Editing an antibody Fv against a DUF2007 protein

The target is a DUF2007 domain-containing protein from Chloroflexota, possibly a single domain of it: MKWEVFATAPDQLTAESWLGLMRNAGIECKLQPGDTVAFLGVSGLPTRIMARSDYVQNALTVLNAYLGNSNAISSDNETTC

The starting Fv, with heavy chain (HC) and light chain (LC) each numbered sequentially: VH: DVQLQESGPSLVKPSQTLSLTCSVTGDSITSYSWSWIRKFPGNRLEYMGYVSDDGDTGYNPSLKSRISITRDTSKNQYYLDLNSVTTEDTATYYCANRLGTYWGQGTLVTVSA VL: DIVLTQSPATLSVTPGNSVSLSCRASQSVMPVLHWYQQKSHESPRLLIKYSKVRESGIPSRFRGRGRGTRFRLSINSVETEDFGMYFCQQPSLHSSTFGGGTKLEIK

Computed backbone of the complex, before any changes:
């Protein structure tokens, strides 16, 4: 079973909030090793979030529902040609 | 096709340990996280806990002093051990994957002196 | 613990009519709520995951909606095969809980 990155949060605080969301959804997730601050506080850098490969689509479903309901800023307007 | 089958005793005496086996066919148990759920008389369902594909566990806080969920990847089985049972542990026990897409048939376990 | 309260406890319906089942959570569970059907002498069957996503093979007459603390399962044009128990579940890791169930029966 593989761990796959399925999302990148803008900072570590946001990523940890998303981990809490996934835990409440019953999805095992973790932050990518090396993206977290081991020294002081939390990182302000983009932080990658991983799920088991077979849970990635479920994790995306939960995250997208959360972001859409939180008036998400990032919108993907790609049109299929 | 993934199939699950519970096995174990149907009668357990109070204060003993209830031990059940879930046998999985159709895929490796390392492909999923696995759960135990029980249904009491009166149709109340209780989530008991899970074991992940890498062996991590999580238990219902009301049970965590008495419950153990383990697995044997070479036999493709995972197990429930519930210590110090009372008559209130009488229920139908189900194994299921954590997403709830595959369920066993359930096995009734009665705790009686 | 998060308490899920399902209502009504029993719902009688004539086949062909539509129904809506309620599940209310004691605190917000986001859109993370699952619905199961359990018929007599069968194991639970997942119908709807994450409030609104139908599981593969589930007929489109089953629809879920809601977020936060109020959730509903709708069944449009109930068929005779739909009678049985319906449970909601919030699936958080260490404190997953089920509702008490709604019995859907023929009127």

Binding was never measured, so every structure and outcome here is a computational prediction.

The first candidate is LC P91R, in CDR-L3, and its predicted affinity falls below that of the starting design, our initial baseline. Neither the proline nor the arginine version settles convincingly on the target, so there are no contacts to explain the drop.

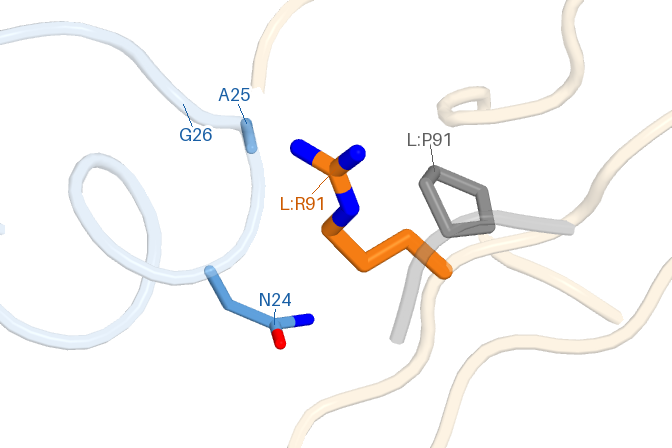
LC P91R near target N24, A25 and G26, with the old binder laid onto the new pose, old side chain gray, new orange and target blue. The close-ups each come from a single predicted structure, whose polar contacts are dashed; only those that persist from model to model count as bonds in the text.

Next come HC D54E in CDR-H2 and LC H94G in CDR-L3. The modeled complex suggests that they tighten binding, and they enter the baseline. A credible pose appears, in which HC E54 hydrogen-bonds to target W3 and forms a salt bridge with target R52. LC G94 makes no lasting contact. Glutamate's extra reach may help, but the edits cannot be credited separately.

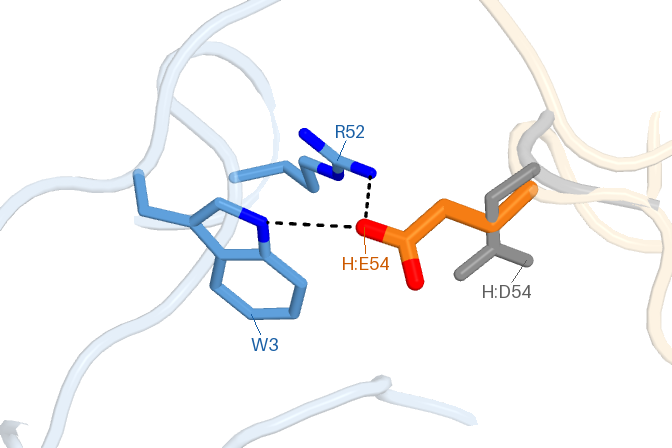
HC D54E with target W3 and R52, the old binder laid onto the new pose.

With LC K52T, in CDR-L2, the predicted hold on the target is about the same. The lysine only grazes target D76, and the threonine has no regular partner, so the position seems peripheral. The baseline stands.

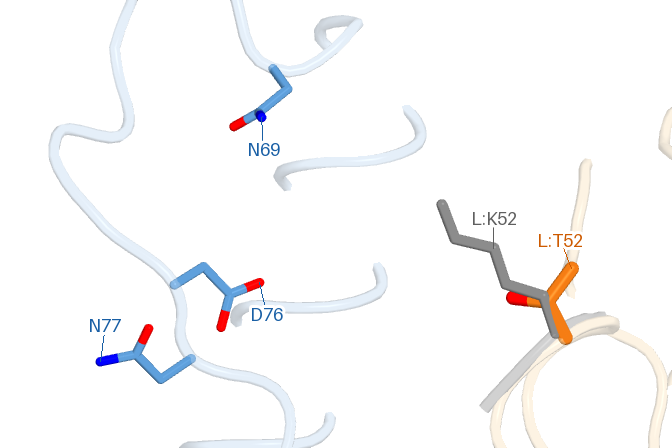
LC K52T near target N69, D76 and N77.

HC S31N, HC L99N, LC M30F and LC G94D together leave the Fv a stronger predicted binder and are all carried forward. In CDR-H1, HC N31 turns a glancing touch into a hydrogen bond with the backbone of target M1. In CDR-H3, HC N99 still packs against target Y55 and adds a backbone hydrogen bond to it. In CDR-L1, LC F30 rests on target A65, whereas the methionine lay against L21 and Y66. LC D94 gains a salt bridge with target R23. Any of these could contribute.

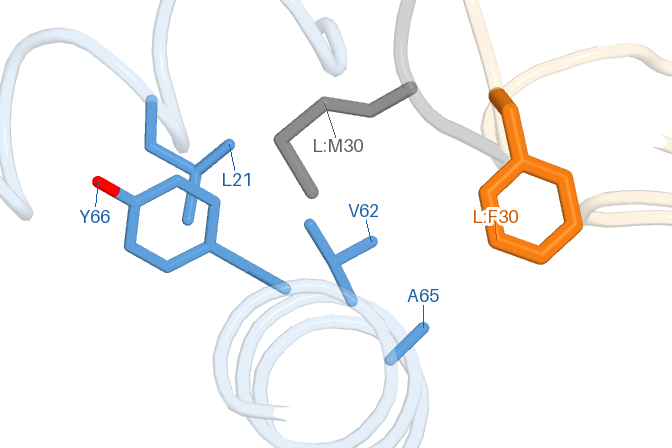
LC M30F with target L21, V62, A65 and Y66.

In this binder, HC S33F and HC S52N, in CDR-H1 and CDR-H2, boost predicted binding and join the baseline. Both serines merely brushed target E28. Now the HC F33 ring lies against target M1, E28, R52 and Y55, while HC N52 hydrogen-bonds to E28. HC D53 replaces HC N31 in bonding to the M1 backbone, and HC E54 loses its bond to W3. Better packing and a neutral donor for the carboxylate plausibly outweigh that loss.

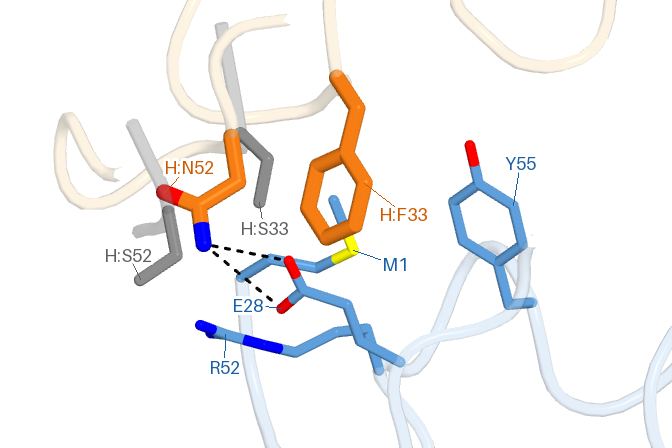
HC S33F and S52N with target M1, E28, R52 and Y55.

For LC F30S with LC Y50A, predicted affinity is diminished, and the baseline stays. LC F30, which in the current model lies against target N69, becomes a serine that skims N24 and A25. LC Y50, in CDR-L2, covered the target's helical residues N58, T61 and V62, but alanine hardly reaches T61. Removing two rings probably leaves too little surface buried.

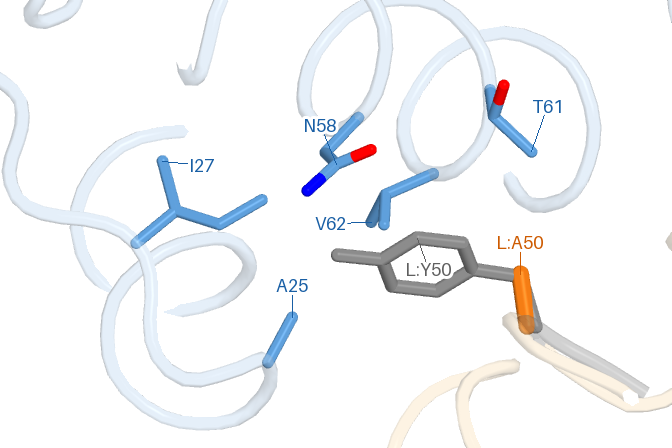
LC Y50A with target A25, I27, N58, T61 and V62.

The next candidate combines LC Y50N and LC P91S. The model suggests much looser binding, with no reliable pose, so both are dropped. The baseline has the tyrosine on target N58, T61 and V62 and the proline on A25. Small polar residues may replace that packing poorly, though either edit could be responsible.

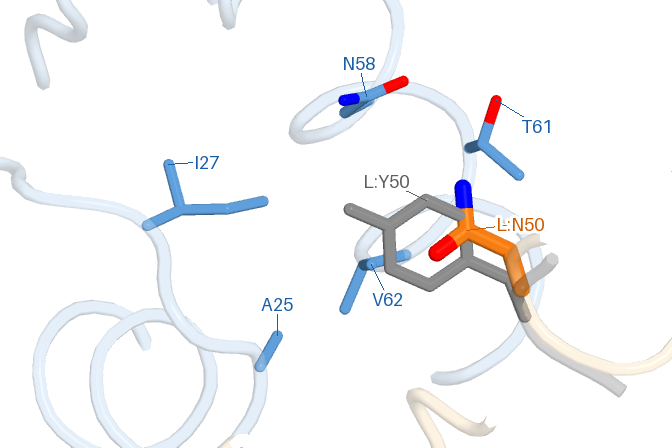
LC Y50N laid onto the earlier pose, with target A25, I27, N58, T61 and V62.

With HC D53G and HC N99A, the predicted hold loosens sharply, and neither is kept. HC D53 supplied a hydrogen bond to the target M1 backbone and a salt bridge to R52, while HC N99 bonded to and packed against Y55. Glycine and alanine keep none of this, and HC F33 also slips off M1. The loss of these anchors likely explains the fall, in unknown shares.

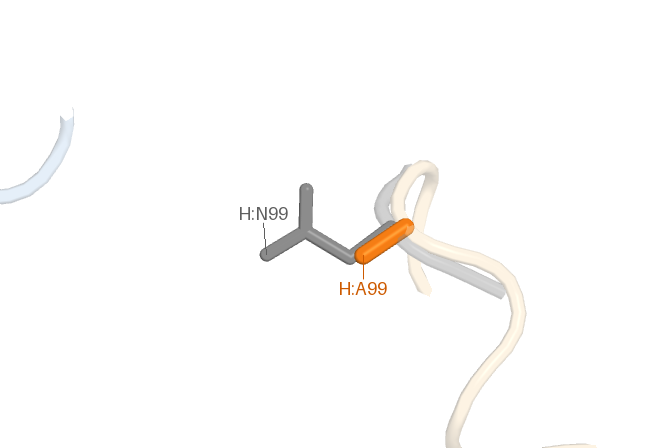
HC N99A, the old binder laid onto the new pose, with no target residue close enough to draw.

HC F33W leaves the Fv a weaker predicted binder and is set aside. Tryptophan keeps target E28 and Y55 but gives up M1 and R52. The hydrogen bonds from HC N52 to E28 and from HC D53 to M1 also vanish. The larger ring seems to disturb its neighbors, so more aromatic surface need not mean a better fit.

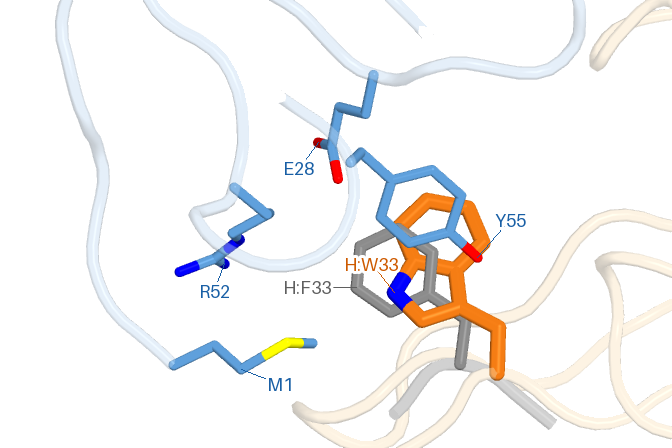
HC F33W with target M1, E28, R52 and Y55.

In this binder, HC D53E with the framework edit LC K49T reduces predicted binding, leaving the baseline in place. The glutamate preserves the salt bridge to target R52 but loses M1, and both it and HC E54 now sit near the like charge of target E28. HC F33 loses M1 and Y55. LC position 49 gives up only a faint touch on target N58, which makes the longer acid the likelier cause, without proving it.

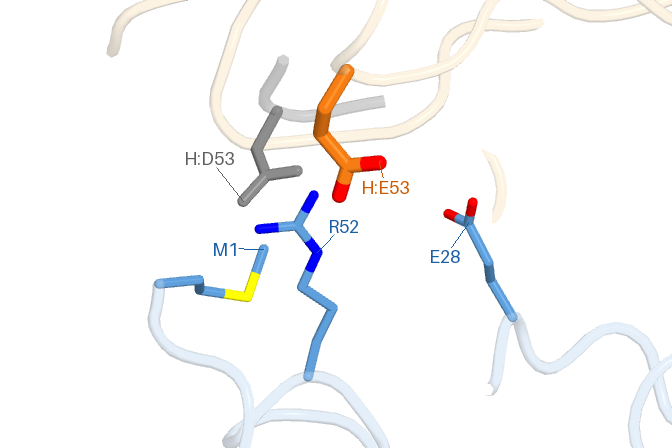
HC D53E with target M1, E28 and R52.

For HC N52D alone, predicted affinity is diminished, and asparagine stays. The two side chains have nearly the same shape, but an amide that donates a hydrogen bond to target E28 becomes a negative charge beside it. This points cleanly to charge and hydrogen bonding rather than size.

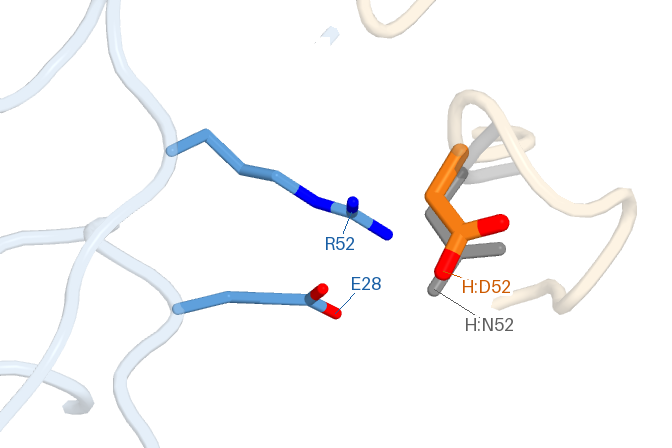
HC N52D with target E28 and R52.

The following candidate pairs HC Y32M, in CDR-H1, with LC P91R. The model suggests far looser binding and finds no dependable pose, so the baseline holds. The tyrosine only grazed target M1, and the proline rested on A25. Arginine at LC position 91 also fared poorly alone, which casts suspicion on it, though the tyrosine could be supporting its own loop.

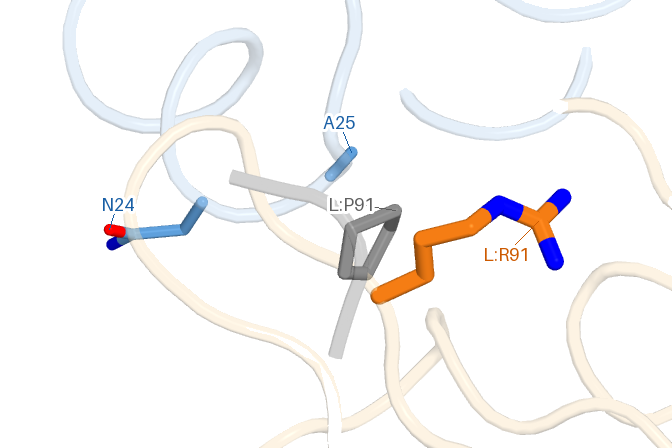
LC P91R with target N24 and A25.

With HC G58Y, in CDR-H2, the predicted hold tightens, giving a new baseline. Glycine offered the target nothing, whereas tyrosine packs against E28, and HC Y50 gains a hydrogen bond to that same glutamate. Enclosing E28 while satisfying its carboxylate apparently outweighs some lost contacts, including the backbone bond between LC S92 and target N24.

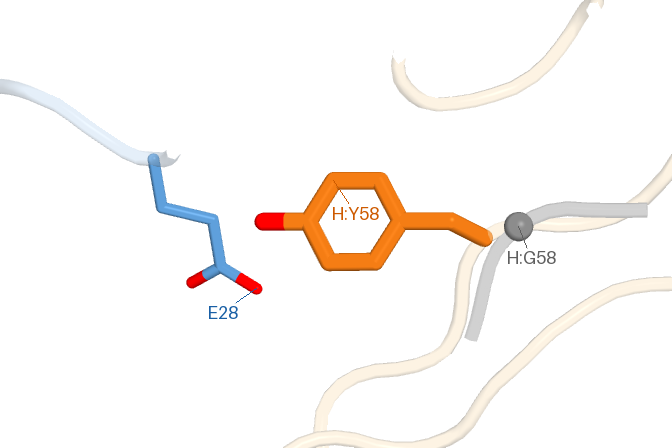
HC G58Y with target E28.

HC Y58W, LC P31D, LC P91G and LC L93F leave the Fv a much weaker predicted binder, without a trustworthy pose, and all are discarded. Beforehand, HC Y58 lay on target E28, LC P31 on A65, and LC P91 lightly against N24 to G26. LC L93 made a backbone hydrogen bond to target R23 and packed against R23, G26, I27 and E28. Added bulk, a new charge or a floppier loop could each be at fault.

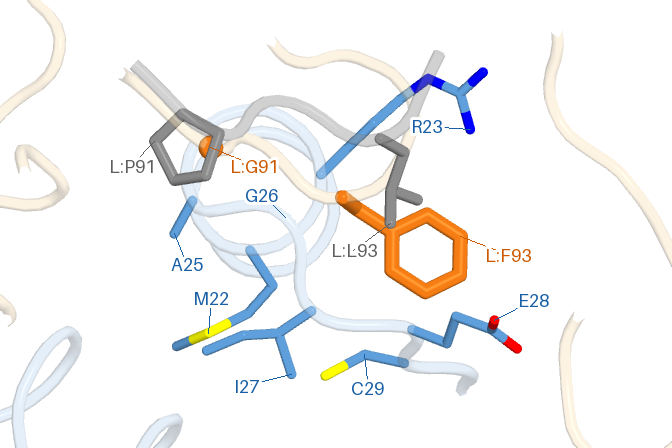
LC L93F and P91G laid onto the earlier pose, with target M22, R23 and A25 to C29.

In this binder, HC F33D reduces predicted binding and is not kept. Aspartate gains a salt bridge to target R52, but sacrifices the ring's packing on M1, E28, R52 and Y55 and brings negative charge near E28. HC E54 meanwhile loses its own bridge to R52. A new ion pair appears to be poor compensation for a well-fitted ring.

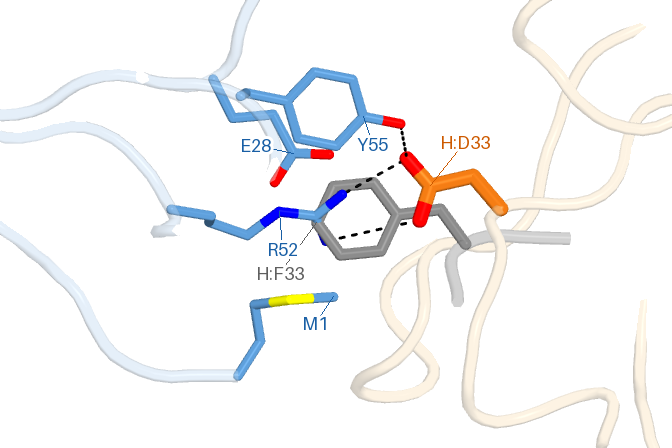
HC F33D with target M1, E28, R52 and Y55.

For LC P31I, in CDR-L1, predicted affinity is improved, and the edit enters the baseline. Both residues pack against target A65, so that contact alone does not explain the gain. Nearby, LC K49 takes over from LC Y50 in hydrogen-bonding to target N58, and LC Y50 bonds to the A25 backbone. Replacing proline may let the light chain reseat, although HC E54's salt bridge to R52 is lost.

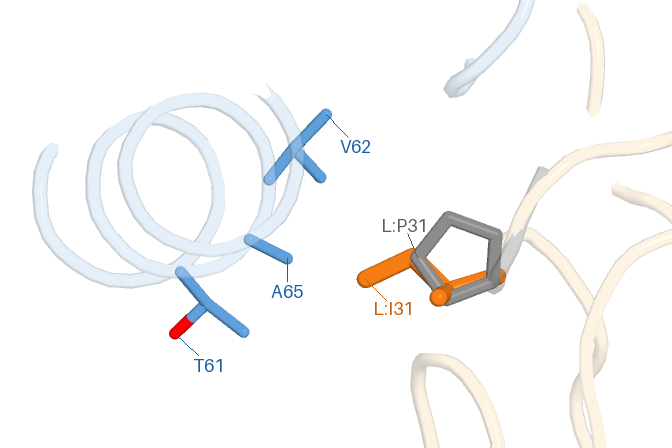
LC P31I with target T61, V62 and A65.

HC G55D in CDR-H2 and LC S51A in CDR-L2 come next, and the model suggests essentially unchanged binding. Neither position engages the target consistently before or after, and the loss of HC F33's packing on E28 has no evident cost. The baseline stays.

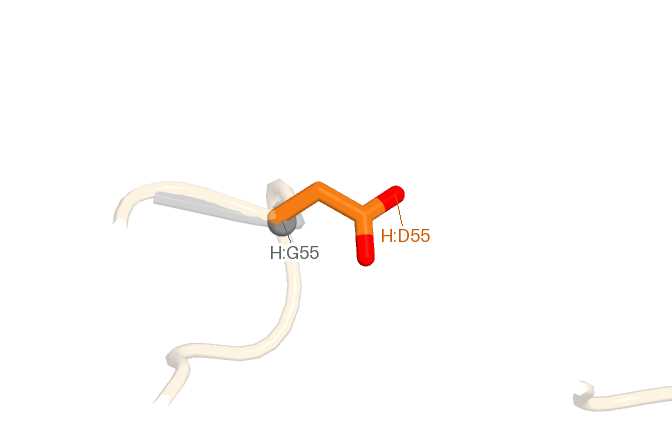
HC G55D, the old binder laid onto the new pose, with no target residue close enough to draw.

The best design overall carries HC S31N, S33F, S52N, D54E, G58Y and L99N, plus LC M30F, P31I and H94D. It has a confidently modeled interface and is predicted to bind far better than the start: VH: DVQLQESGPSLVKPSQTLSLTCSVTGDSITNYFWSWIRKFPGNRLEYMGYVNDEGDTYYNPSLKSRISITRDTSKNQYYLDLNSVTTEDTATYYCANRNGTYWGQGTLVTVSA VL: DIVLTQSPATLSVTPGNSVSLSCRASQSVFIVLHWYQQKSHESPRLLIKYSKVRESGIPSRFRGRGRGTRFRLSINSVETEDFGMYFCQQPSLDSSTFGGGTKLEIK

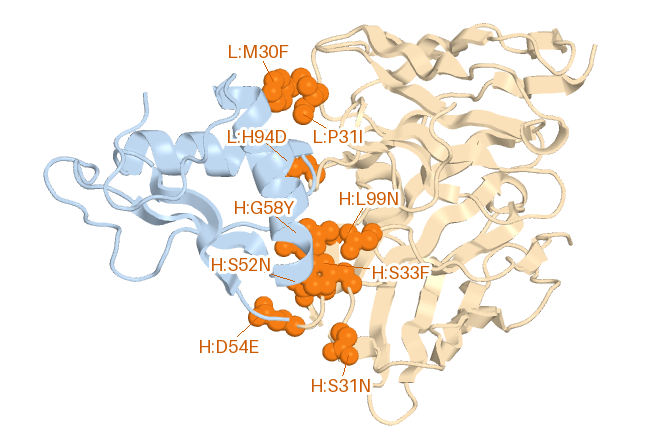
The final complex, target pale blue and binder pale orange, with side chains changed from the start as orange spheres.

On the heavy chain, the predictions favor surrounding target E28 with neutral donors and rings: HC Y50, N52 and Y58. They prefer phenylalanine at HC 33 to span target M1, E28, R52 and Y55, and a short acid at HC 53 to reach both R52 and the M1 backbone. HC R98 and N99 pack against target Y55.

On the light chain, they favor nonpolar bulk against the target's helices, with LC F30 on L21, A65 and Y66, LC I31 on A65, and LC Y50 on A25, N58 and V62, beside LC K49's bond to N58. Target R23 is held by LC L93's backbone and LC D94's negative charge.

The predictions argue against acids that crowd target E28, tryptophan at HC 33 and replacing LC P91. They also discourage shrinking LC F30, LC Y50, HC D53 or HC N99, though those edits were only tried in pairs.